A lysine on one of the target's strands was the most distinctive residue of this site, offering an antibody both a positive charge to pair with and a long hydrocarbon stem to lean on. The target was a VCBS repeat-containing protein from Xanthomonadaceae, and the binder was an antibody Fv, numbered here sequentially along each chain. All structures were predicted, and every verdict on binding was computed from those models rather than measured.

Target sequence: MTERFPLFRLPAVTDNPADEVAWSKEQSGNECLGTATADFDGDGANDWLLGLTAKEGTGALVVVALARAEKWELHKLSARPEGRSRLYVSAEDPGTYDNLFDGPYEPGEVSSFVCPHSVAVFGATQSSGVAYCFKAGEWQHAWISD

Starting Fv: VH: QVQLQESGPGLVAPSQSLSITCTVSGFSLSYDDVNWVRQPPGKGLEWLGMIFSSGYTLYNSALKSRLSISKDNSKSQVFLKMNSLHTDDTARYYCARDEDFIMDYWGQGTTLTVSS VL: DIVLTQSPASLSASVGETVTITCRASGNVYKFFAWYQQKQGKSPQLLVYYASNLADGVPSRFSGSGSGTQYSLKINSLQPEDFGSYYCQHSFNFLYTFGGGTKLEIK

Structure prediction before any mutation:
């Protein structure tokens, strides 16, 4: 398996995230801000949403690891190079997600999406969150209320 | 085989806008990220920004107000737009695939000249 | 922003010599560090990633090292095809910065 994030040791294709978070913190100095697991691409396999920060950096990175047979397919959803580490992540229910804003939209941002499987959500405490759906090989996202 | 190829207008007047297209093959924009880098004649490399597979964009802070990166996954194309061009924007512009915070495959680059 | 100071700016050496190019970061970059080679008239090519790993197809006479704020590229037994420019680059905190470059000329 080709490693795409040398700072992160991804979990095995299993449901035990705690060991991988502890290993990453020891090896790279990165701190995990949170984890969520769900089927984020609708294939029935357990996938991972990770919120990460650098040990001495102020930035945060949000990553989804999609399970593929015996490897992970990694997707960077967002990065906040100058933000403080107040990030949370969660897995949310399938359904319709309407964008809090009317536009203009950034790449991948839509006015509304219907997600037939679990939705990846992240944001800052007491602030608007962002919901992401992986559908037909593409990410769509919308800002949602906290 | 991974390939990237840039195409652009070649010559543009100051104060106008630039649009450069990066066409990729051998990998999917739905799964991989792309960087933009430029190199003025006889000078070093300057990172401009990148777009994630998710559509999220990051920019060089000194240029952020003038840059816009977008893509069309179905056409395998990434777009760089730059407004309010100066003669100092004369450079060779490259796109490159991002692999775990490194640029492992580069296009051949396209030259932009900004001159009245 | 973290600044990279690359030295020397230019370097002349003979075939068979060993050369070292250095790059100093203004803050810790935690081995988010790469080296690129650019031959005249060509695109940059990745040589080293994560400070010390050789990219595929790169000869073993190249080696990278370093941690924290100090990084080096070493070329043992210099060959004629090694002339060109070399750039260090960090990607720490999800932003990318290149060093000023080193032009390597073969005597």
């Amino acid at each position: 398996m080709t490693e795409r994030f040398p700072l992160f040791r991804l979990p095995a294709v299993t449901d035990n995230p705690a060991d991988e978070v502890a290993w990453s913190k020891e090896q790279s100095g990165n701190e995990c801000l949170g984890t969520a697991t769900a089927d984020f691409d609708g294939d029935g396999a357990n996938d991972w949403l990770l919120g990460l920060t650098a040990k001495e950096g102020t930035g945060a990175l949000v990553v989804v690891a999609l399970a593929r047979a015996e490897k992970w397919e990694l997707h960077k959803l967002s990065a906040r190079p100058e933000g403080r580490s107040r990030l949370y992540v969660s897995a949310e229910d399938p359904g319709t997600y309407d964008n809090l804003f009317d536009g203009p939209y950034e790449p991948g941002e839509v006015s509304s999406f219907v997600c037939p499987h679990s939705v990846a959500v992240f944001g800052a405490t007491q602030s608007s969150g962002v919901a992401y759906c992986f559908k037909a090989g593409e990410w769509q996202h919308a800002w949602i209320s906290d | 085989q991974v390939q990237l190829q840039e195409s652009g207008p070649g010559l543009v007047a100051p104060s106008q806008s630039l649009s450069i297209t990066c066409t990729v093959s051998g990998f999917s924009l739905s799964y991989d990220d792309v960087n933009w880098v430029r190199q003025p004649p006889g000078k070093g490399l300057e990172w401009l920004g990148m777009i994630f597979s998710s559509g999220y964009t990051l920019y060089n802070s000194a240029l952020k107000s003038r840059l816009s990166i977008s893509k069309d996954n179905s056409k395998s194309q990434v777009f760089l737009k730059m407004n309010s061009l100066h003669t100092d924007d004369t450079a060779r512009y490259y796109c490159a695939r991002d692999e775990d915070f490194i640029m492992d495959y580069w296009g051949q680059g396209t030259t932009l000249t900004v001159s009245s | 922003d973290i600044v990279l100071t690359q030295s020397p700016a230019s370097l002349s050496a003979s075939v068979g010599e060993t050369v070292t190019i250095t790059c100093r970061a203004s803050g810790n970059v935690y081995k988010f560090f790469a080296w690129y080679q650019q031959k005249q008239g060509k695109s940059p090519q990745l040589l080293v990633y994560y400070a010390s790993n050789l990219a595929d197809g790169v000869p073993s006479r190249f080696s990278g090292s370093g941690s924290g704020t100090q990084y080096s590229l070493k070329i043992n037994s210099l060959q004629p095809e090694d002339f060109g420019s070399y750039y260090c680059q960090h990607s720490f905190n999800f932003l990318y910065t290149f060093g000023g470059g080193t032009k390597l000329e073969i005597k």

That lysine, target K76, formed a salt bridge with heavy D33. Heavy CDR-H2 lay along target K76 to A79, CDR-H3 met target R4 and F5, and light CDR-L3 reached the target's G57 loop and P81. Each mutant was built from the best design so far, the incumbent, and compared with it.

Heavy L58F + light Y30R was predicted to destabilize the complex severely. Heavy L58 had rested against target A79 and P81, and light Y30 had hydrogen-bonded to target E56. Arginine might seem a natural partner for that glutamate, but the mutant could not be placed reliably, leaving the cause unknown.

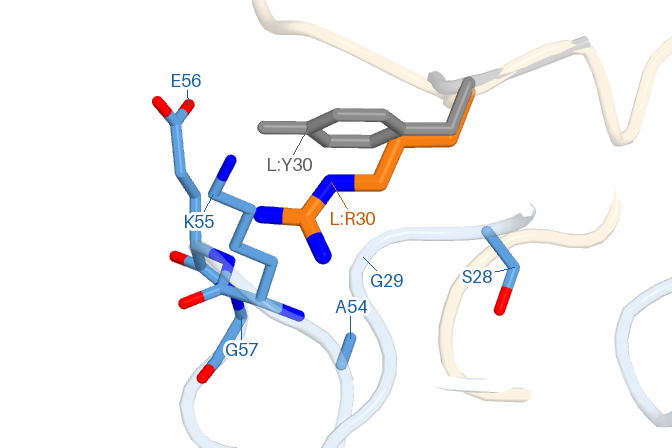
Light Y30R overlaid on the earlier pose near target E56 and G57, with the old side chain gray, the new one orange and the target blue. Only one of the repeated predictions is pictured each time, with dashes for its possible hydrogen bonds; a bond that most other predictions lack is treated as absent in the text.

Heavy I51W + light N93Y also ranked far worse. Heavy I51 had touched target P107, while light N93 had hydrogen-bonded to the backbone of target G59 and P81. Either large ring may have crowded its surroundings, though there was no trustworthy model to check.

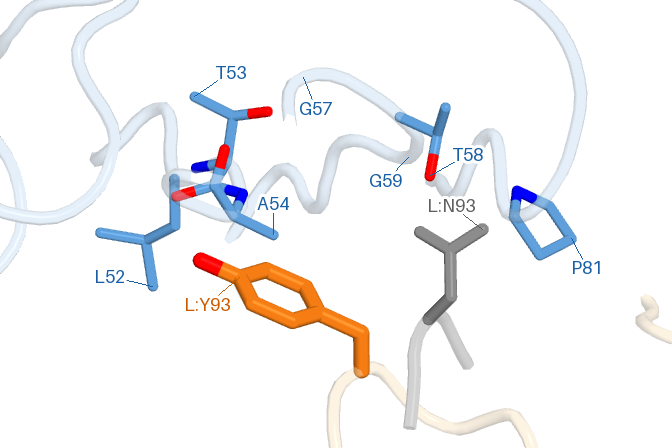
Light N93Y near target T58, G59 and P81.

With heavy Y56Q + light F32E, predicted binding was essentially unchanged. Heavy Q56 kept the tyrosine's hydrogen bond to the backbone of target A79 and its contact with S78, but gave up packing against L77 and A79. Light E32 only grazed target L7, where the phenylalanine had rested. Neither ring seemed indispensable here, although a new hydrogen bond from light N93 to target T58 may have compensated. The starting design remained the incumbent.

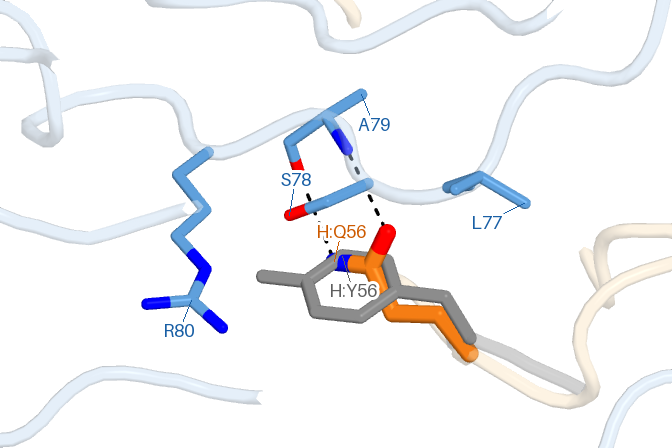
Heavy Y56Q beside target L77, S78 and A79.

Heavy S30L + heavy I51W was expected to be a weaker binder. Heavy L30 replaced a hydrogen bond to the backbone of target G137 with packing against G137 and E138. Heavy W51, despite its size, scarcely reached target P107. Heavy Y56, L58 and F101 also lost contacts, suggesting that the added bulk disturbed the fit.

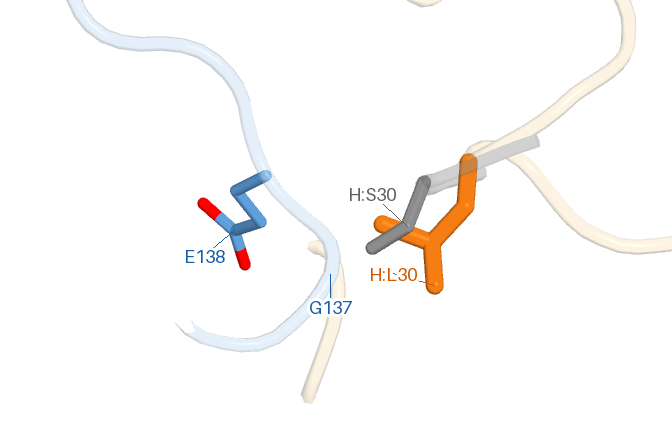
Heavy S30L beside target G137 and E138.

Heavy S30D + light F32L was likewise expected to hurt. Heavy D30 lost the serine's hydrogen bond and sat near target E138, where like charges may have repelled. Light L32 hardly met target L7, and the salt bridge from heavy D100 to target R4 disappeared.

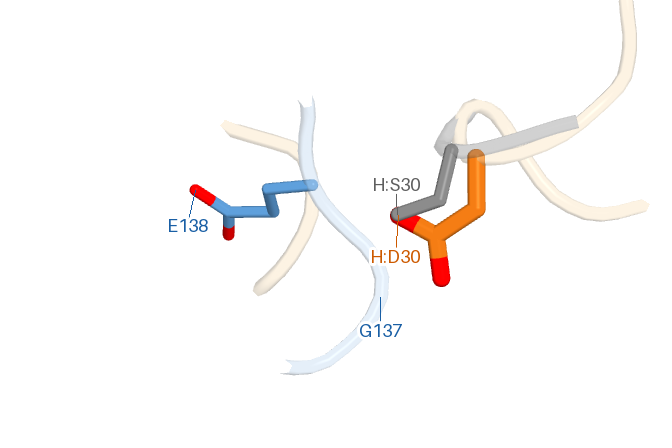
Heavy S30D beside target G137 and E138.

For heavy F101T + light L95Y, predicted binding was much weaker. Heavy F101 had nestled against target F5 and K76, and light L95 against target P81. Threonine would cover less of that nonpolar surface and tyrosine would need more room, but the model was too uncertain to confirm either explanation.

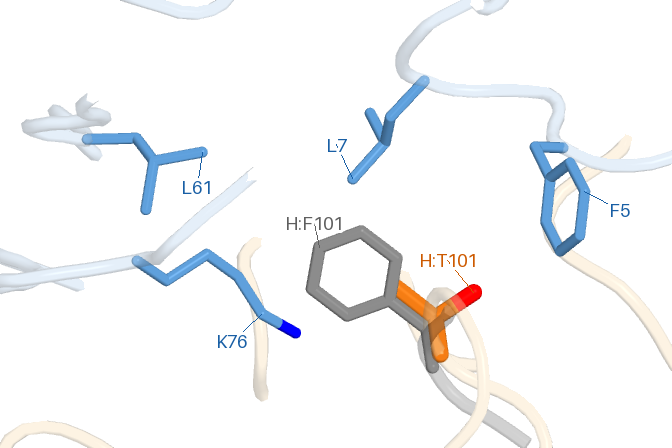
Heavy F101T among target F5, L7, L61 and K76.

Heavy Y56K + heavy D98P ranked far below the incumbent, with no dependable pose. Heavy Y56 had lined target L77 to A79, whereas heavy D98 had only skirted target K76. Since glutamine had been tolerated at heavy 56, ring loss alone seemed an unlikely cause. The added positive charge, or proline's constraint on CDR-H3, could have been responsible.

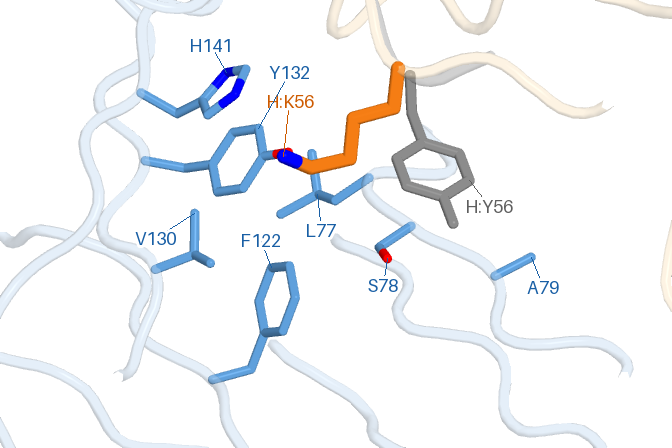
Heavy Y56K overlaid on the earlier pose near target L77, S78 and A79.

Heavy Y31L + light F92Y was predicted to stabilize the complex and became the incumbent. Heavy L31 stayed against target E73 but released H75. Light Y92 left target A54, kept G57, and hydrogen-bonded to both the side chain and backbone of T58, a plausible return on adding a hydroxyl beside a polar loop. Elsewhere, heavy D100 gained a salt bridge to target K76, heavy F101 reached F8 and heavy T57 reached P107, while heavy S30 and L58 lost contacts. Neither swap could be credited alone.

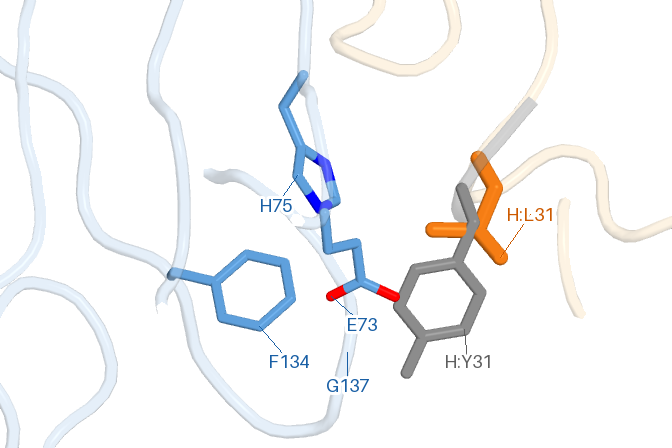
Heavy Y31L near target E73 and H75.

Heavy S54I + light F94I was expected to hurt badly, and its placement was unresolved. Heavy S54 had hydrogen-bonded to the backbone of target K76 and L77, which an isoleucine side chain cannot do. Light F94 had spanned a broad patch including target F8, L61, A79 and P81, probably more than isoleucine could cover.

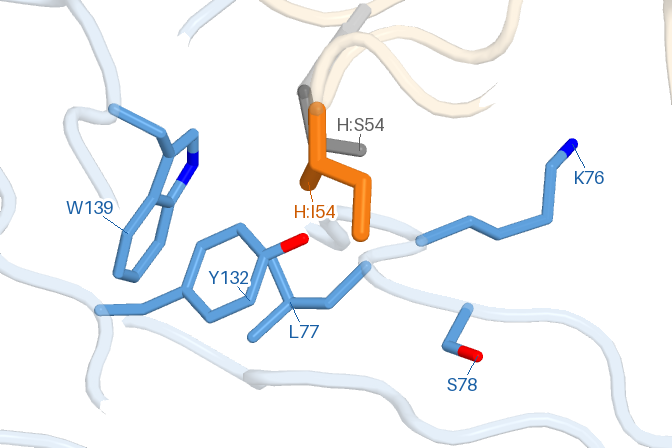
Heavy S54I overlaid on the earlier pose near target K76, L77 and W139.

Predicted binding was also far weaker for heavy D100L + light Y30K. Heavy L100 still touched target R4 and F5 but forfeited the salt bridges to R4 and K76. Light K30 exchanged packing against target E56 and G57 for a salt bridge to E56, and light Y92 lost its hydrogen bonds to target T58. The new ion pairs, including heavy D98 with target K76, apparently could not repay these losses.

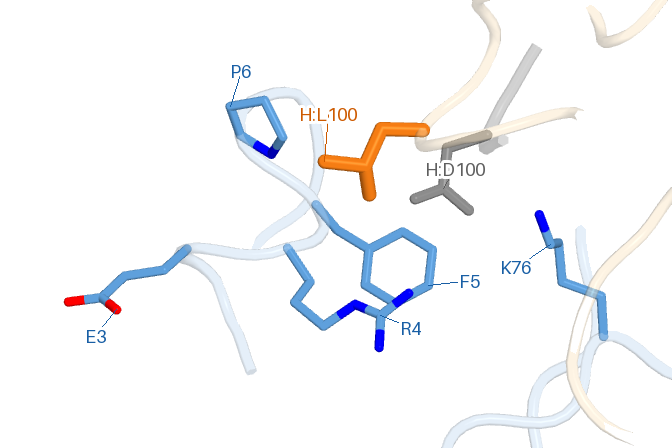
Heavy D100L near target R4, F5 and K76.

Heavy S53I + light Y92M ranked level with the incumbent and was not kept. Heavy I53 settled against target H75, which the serine had only brushed. Light M92 touched target A54 instead of G57 and made no hydrogen bonds to T58. Those bonds therefore seemed replaceable, perhaps offset by the new packing and a salt bridge from heavy D98 to target K76.

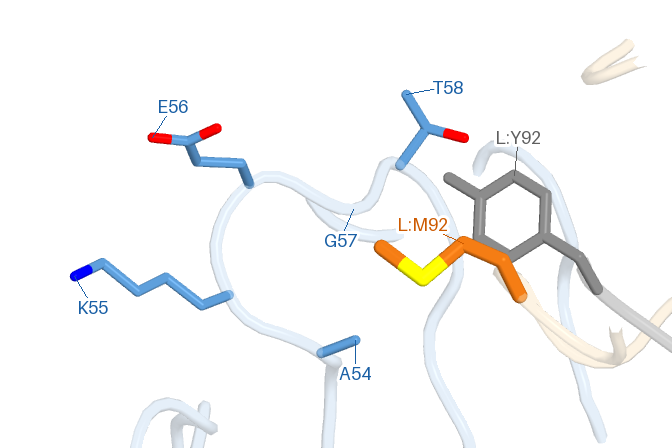
Light Y92M beside target A54, G57 and T58.

Heavy F52Y + heavy Y56W was predicted to destabilize the complex. Heavy Y52 met the same target residues as the phenylalanine, K76, S78 and A79, so its hydroxyl added nothing evident. Heavy W56 retained target S78 but lost both packing and the backbone hydrogen bond at A79. That loss may have mattered, as may the broken salt bridges from heavy E99 to target R4 and heavy D100 to target K76.

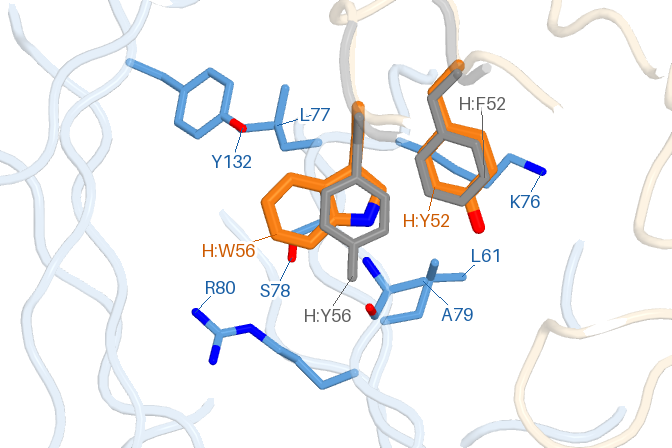
Heavy F52Y + heavy Y56W along target K76 to A79.

Heavy Y56I + heavy D98Y was expected to be a much weaker binder. Isoleucine removed the hydroxyl available to bond with target A79, and tyrosine put a bulky ring where an acid had lain near target K76. Without a credible pose, their effects could not be separated.

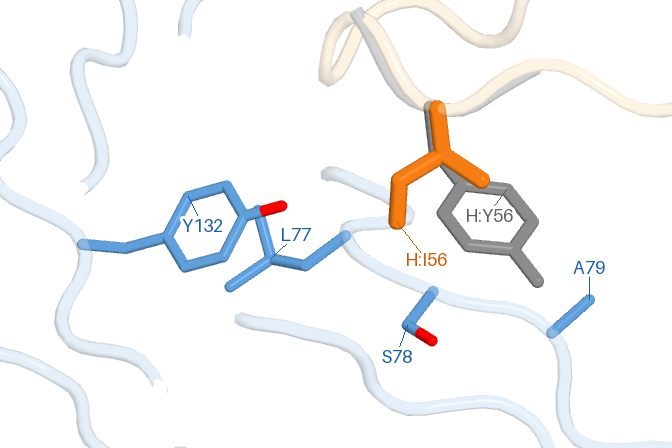
Heavy Y56I overlaid on the earlier pose near target S78 and A79.

Heavy F52E + heavy S54W ranked far worse and gave no reliable arrangement either. A charge replaced the ring covering target K76, S78 and A79, and the largest side chain replaced a serine tucked against the target backbone. Both plausibly spoiled the close approach of CDR-H2.

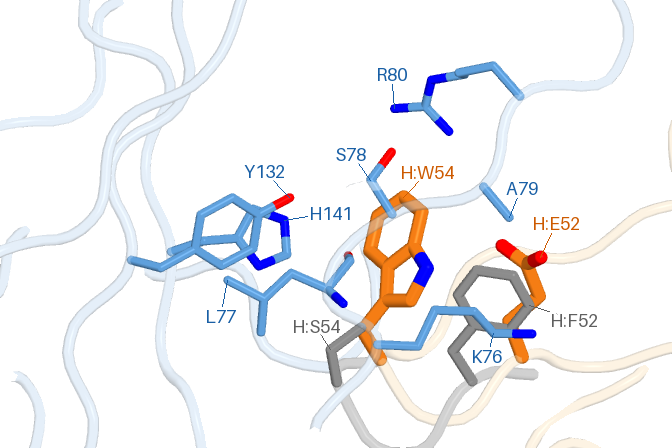
Heavy F52E + heavy S54W near target K76 to A79.

With heavy F52W + heavy T57L, predicted binding was stronger, and this mutant became the incumbent. Heavy W52 kept target K76, S78 and A79 and extended to L61 and L77, suggesting that a broader ring suited this largely nonpolar surface. Heavy L57 met target P107 as the threonine had, now with a wholly hydrocarbon side chain. The pair advanced despite losing the salt bridges from heavy E99 to target R4 and heavy D100 to target K76.

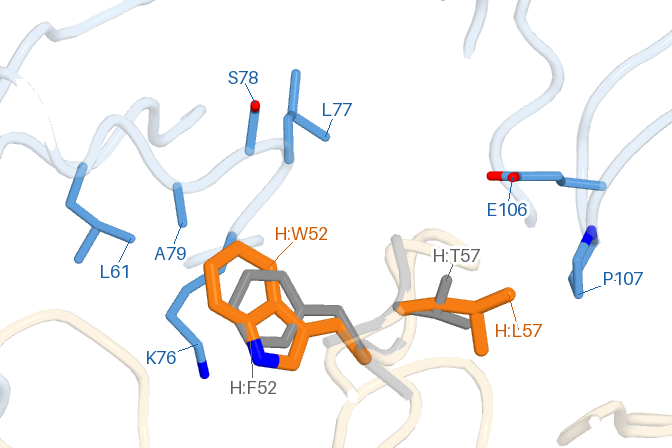
Heavy F52W + heavy T57L near target L61, K76 to A79 and P107.

Heavy D100E + heavy F101I was expected to be a weaker binder. Heavy E100 preserved the salt bridge to target R4 but left F5. Heavy I101 withdrew from target F5, F8 and L61 and merely skimmed K76. Keeping the charge was apparently insufficient once that hydrophobic cluster went uncovered.

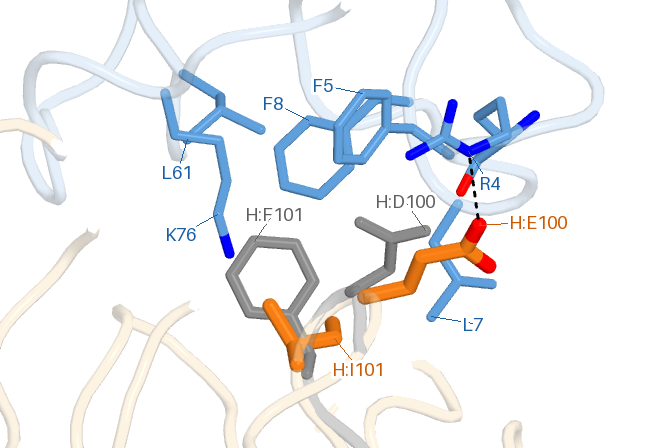
Heavy D100E + heavy F101I near target R4, F5, F8 and L61.

Heavy I51W + light F32M was predicted to destabilize the complex sharply. Heavy W51 still touched target P107. Light M32 kept target L7 but lost F8, which heavy F101 also released. These modest changes did not fully explain so large a fall, although every mutant containing heavy W51 had fared poorly.

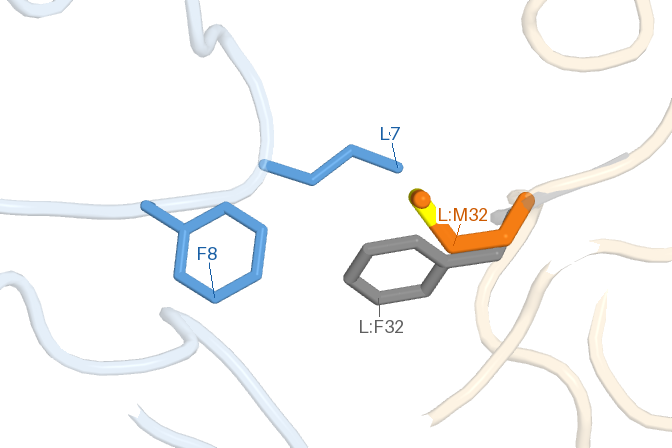
Light F32M beside target L7 and F8.

The best design thus carried heavy Y31L + heavy F52W + heavy T57L + light F92Y, and its predicted binding was far stronger than that of the start.

Final Fv: VH: QVQLQESGPGLVAPSQSLSITCTVSGFSLSLDDVNWVRQPPGKGLEWLGMIWSSGYLLYNSALKSRLSISKDNSKSQVFLKMNSLHTDDTARYYCARDEDFIMDYWGQGTTLTVSS VL: DIVLTQSPASLSASVGETVTITCRASGNVYKFFAWYQQKQGKSPQLLVYYASNLADGVPSRFSGSGSGTQYSLKINSLQPEDFGSYYCQHSYNFLYTFGGGTKLEIK

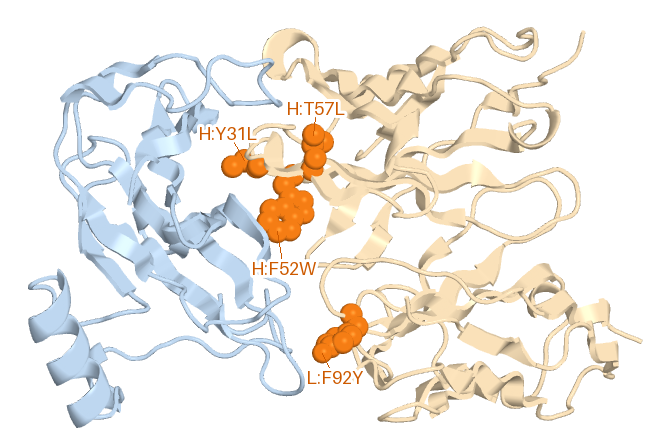
The final complex, with the target pale blue, the binder pale orange and side chains that differ from the start as orange spheres.

Taken together, the predictions favored broad nonpolar coverage supported by well-placed polar groups, though paired swaps left each individual preference an inference. The target's K76 to A79 strand suited a large aromatic at heavy 52, a small serine at heavy 54, and tyrosine or glutamine at heavy 56 to bond with the A79 backbone. The patch around target F5, F8 and L61 favored phenylalanine at heavy 101, with light F94 extending the cover to P81. Target R4 suited aspartate at heavy 100, while heavy D33, never swapped, paired with target K76. At the edges, the best model placed leucine at heavy 31 against target E73, aliphatic side chains at heavy 51 and 57 against P107, and tyrosine at light 92 beside T58, where methionine was also tolerated.

The predictions argued against tryptophan at heavy 51, bulk at heavy 54, smaller side chains at heavy 101 or light 94, and loss of the acid at heavy 100. Mutants that replaced light Y30 with a positive charge also ranked far worse, however inviting target E56 appeared.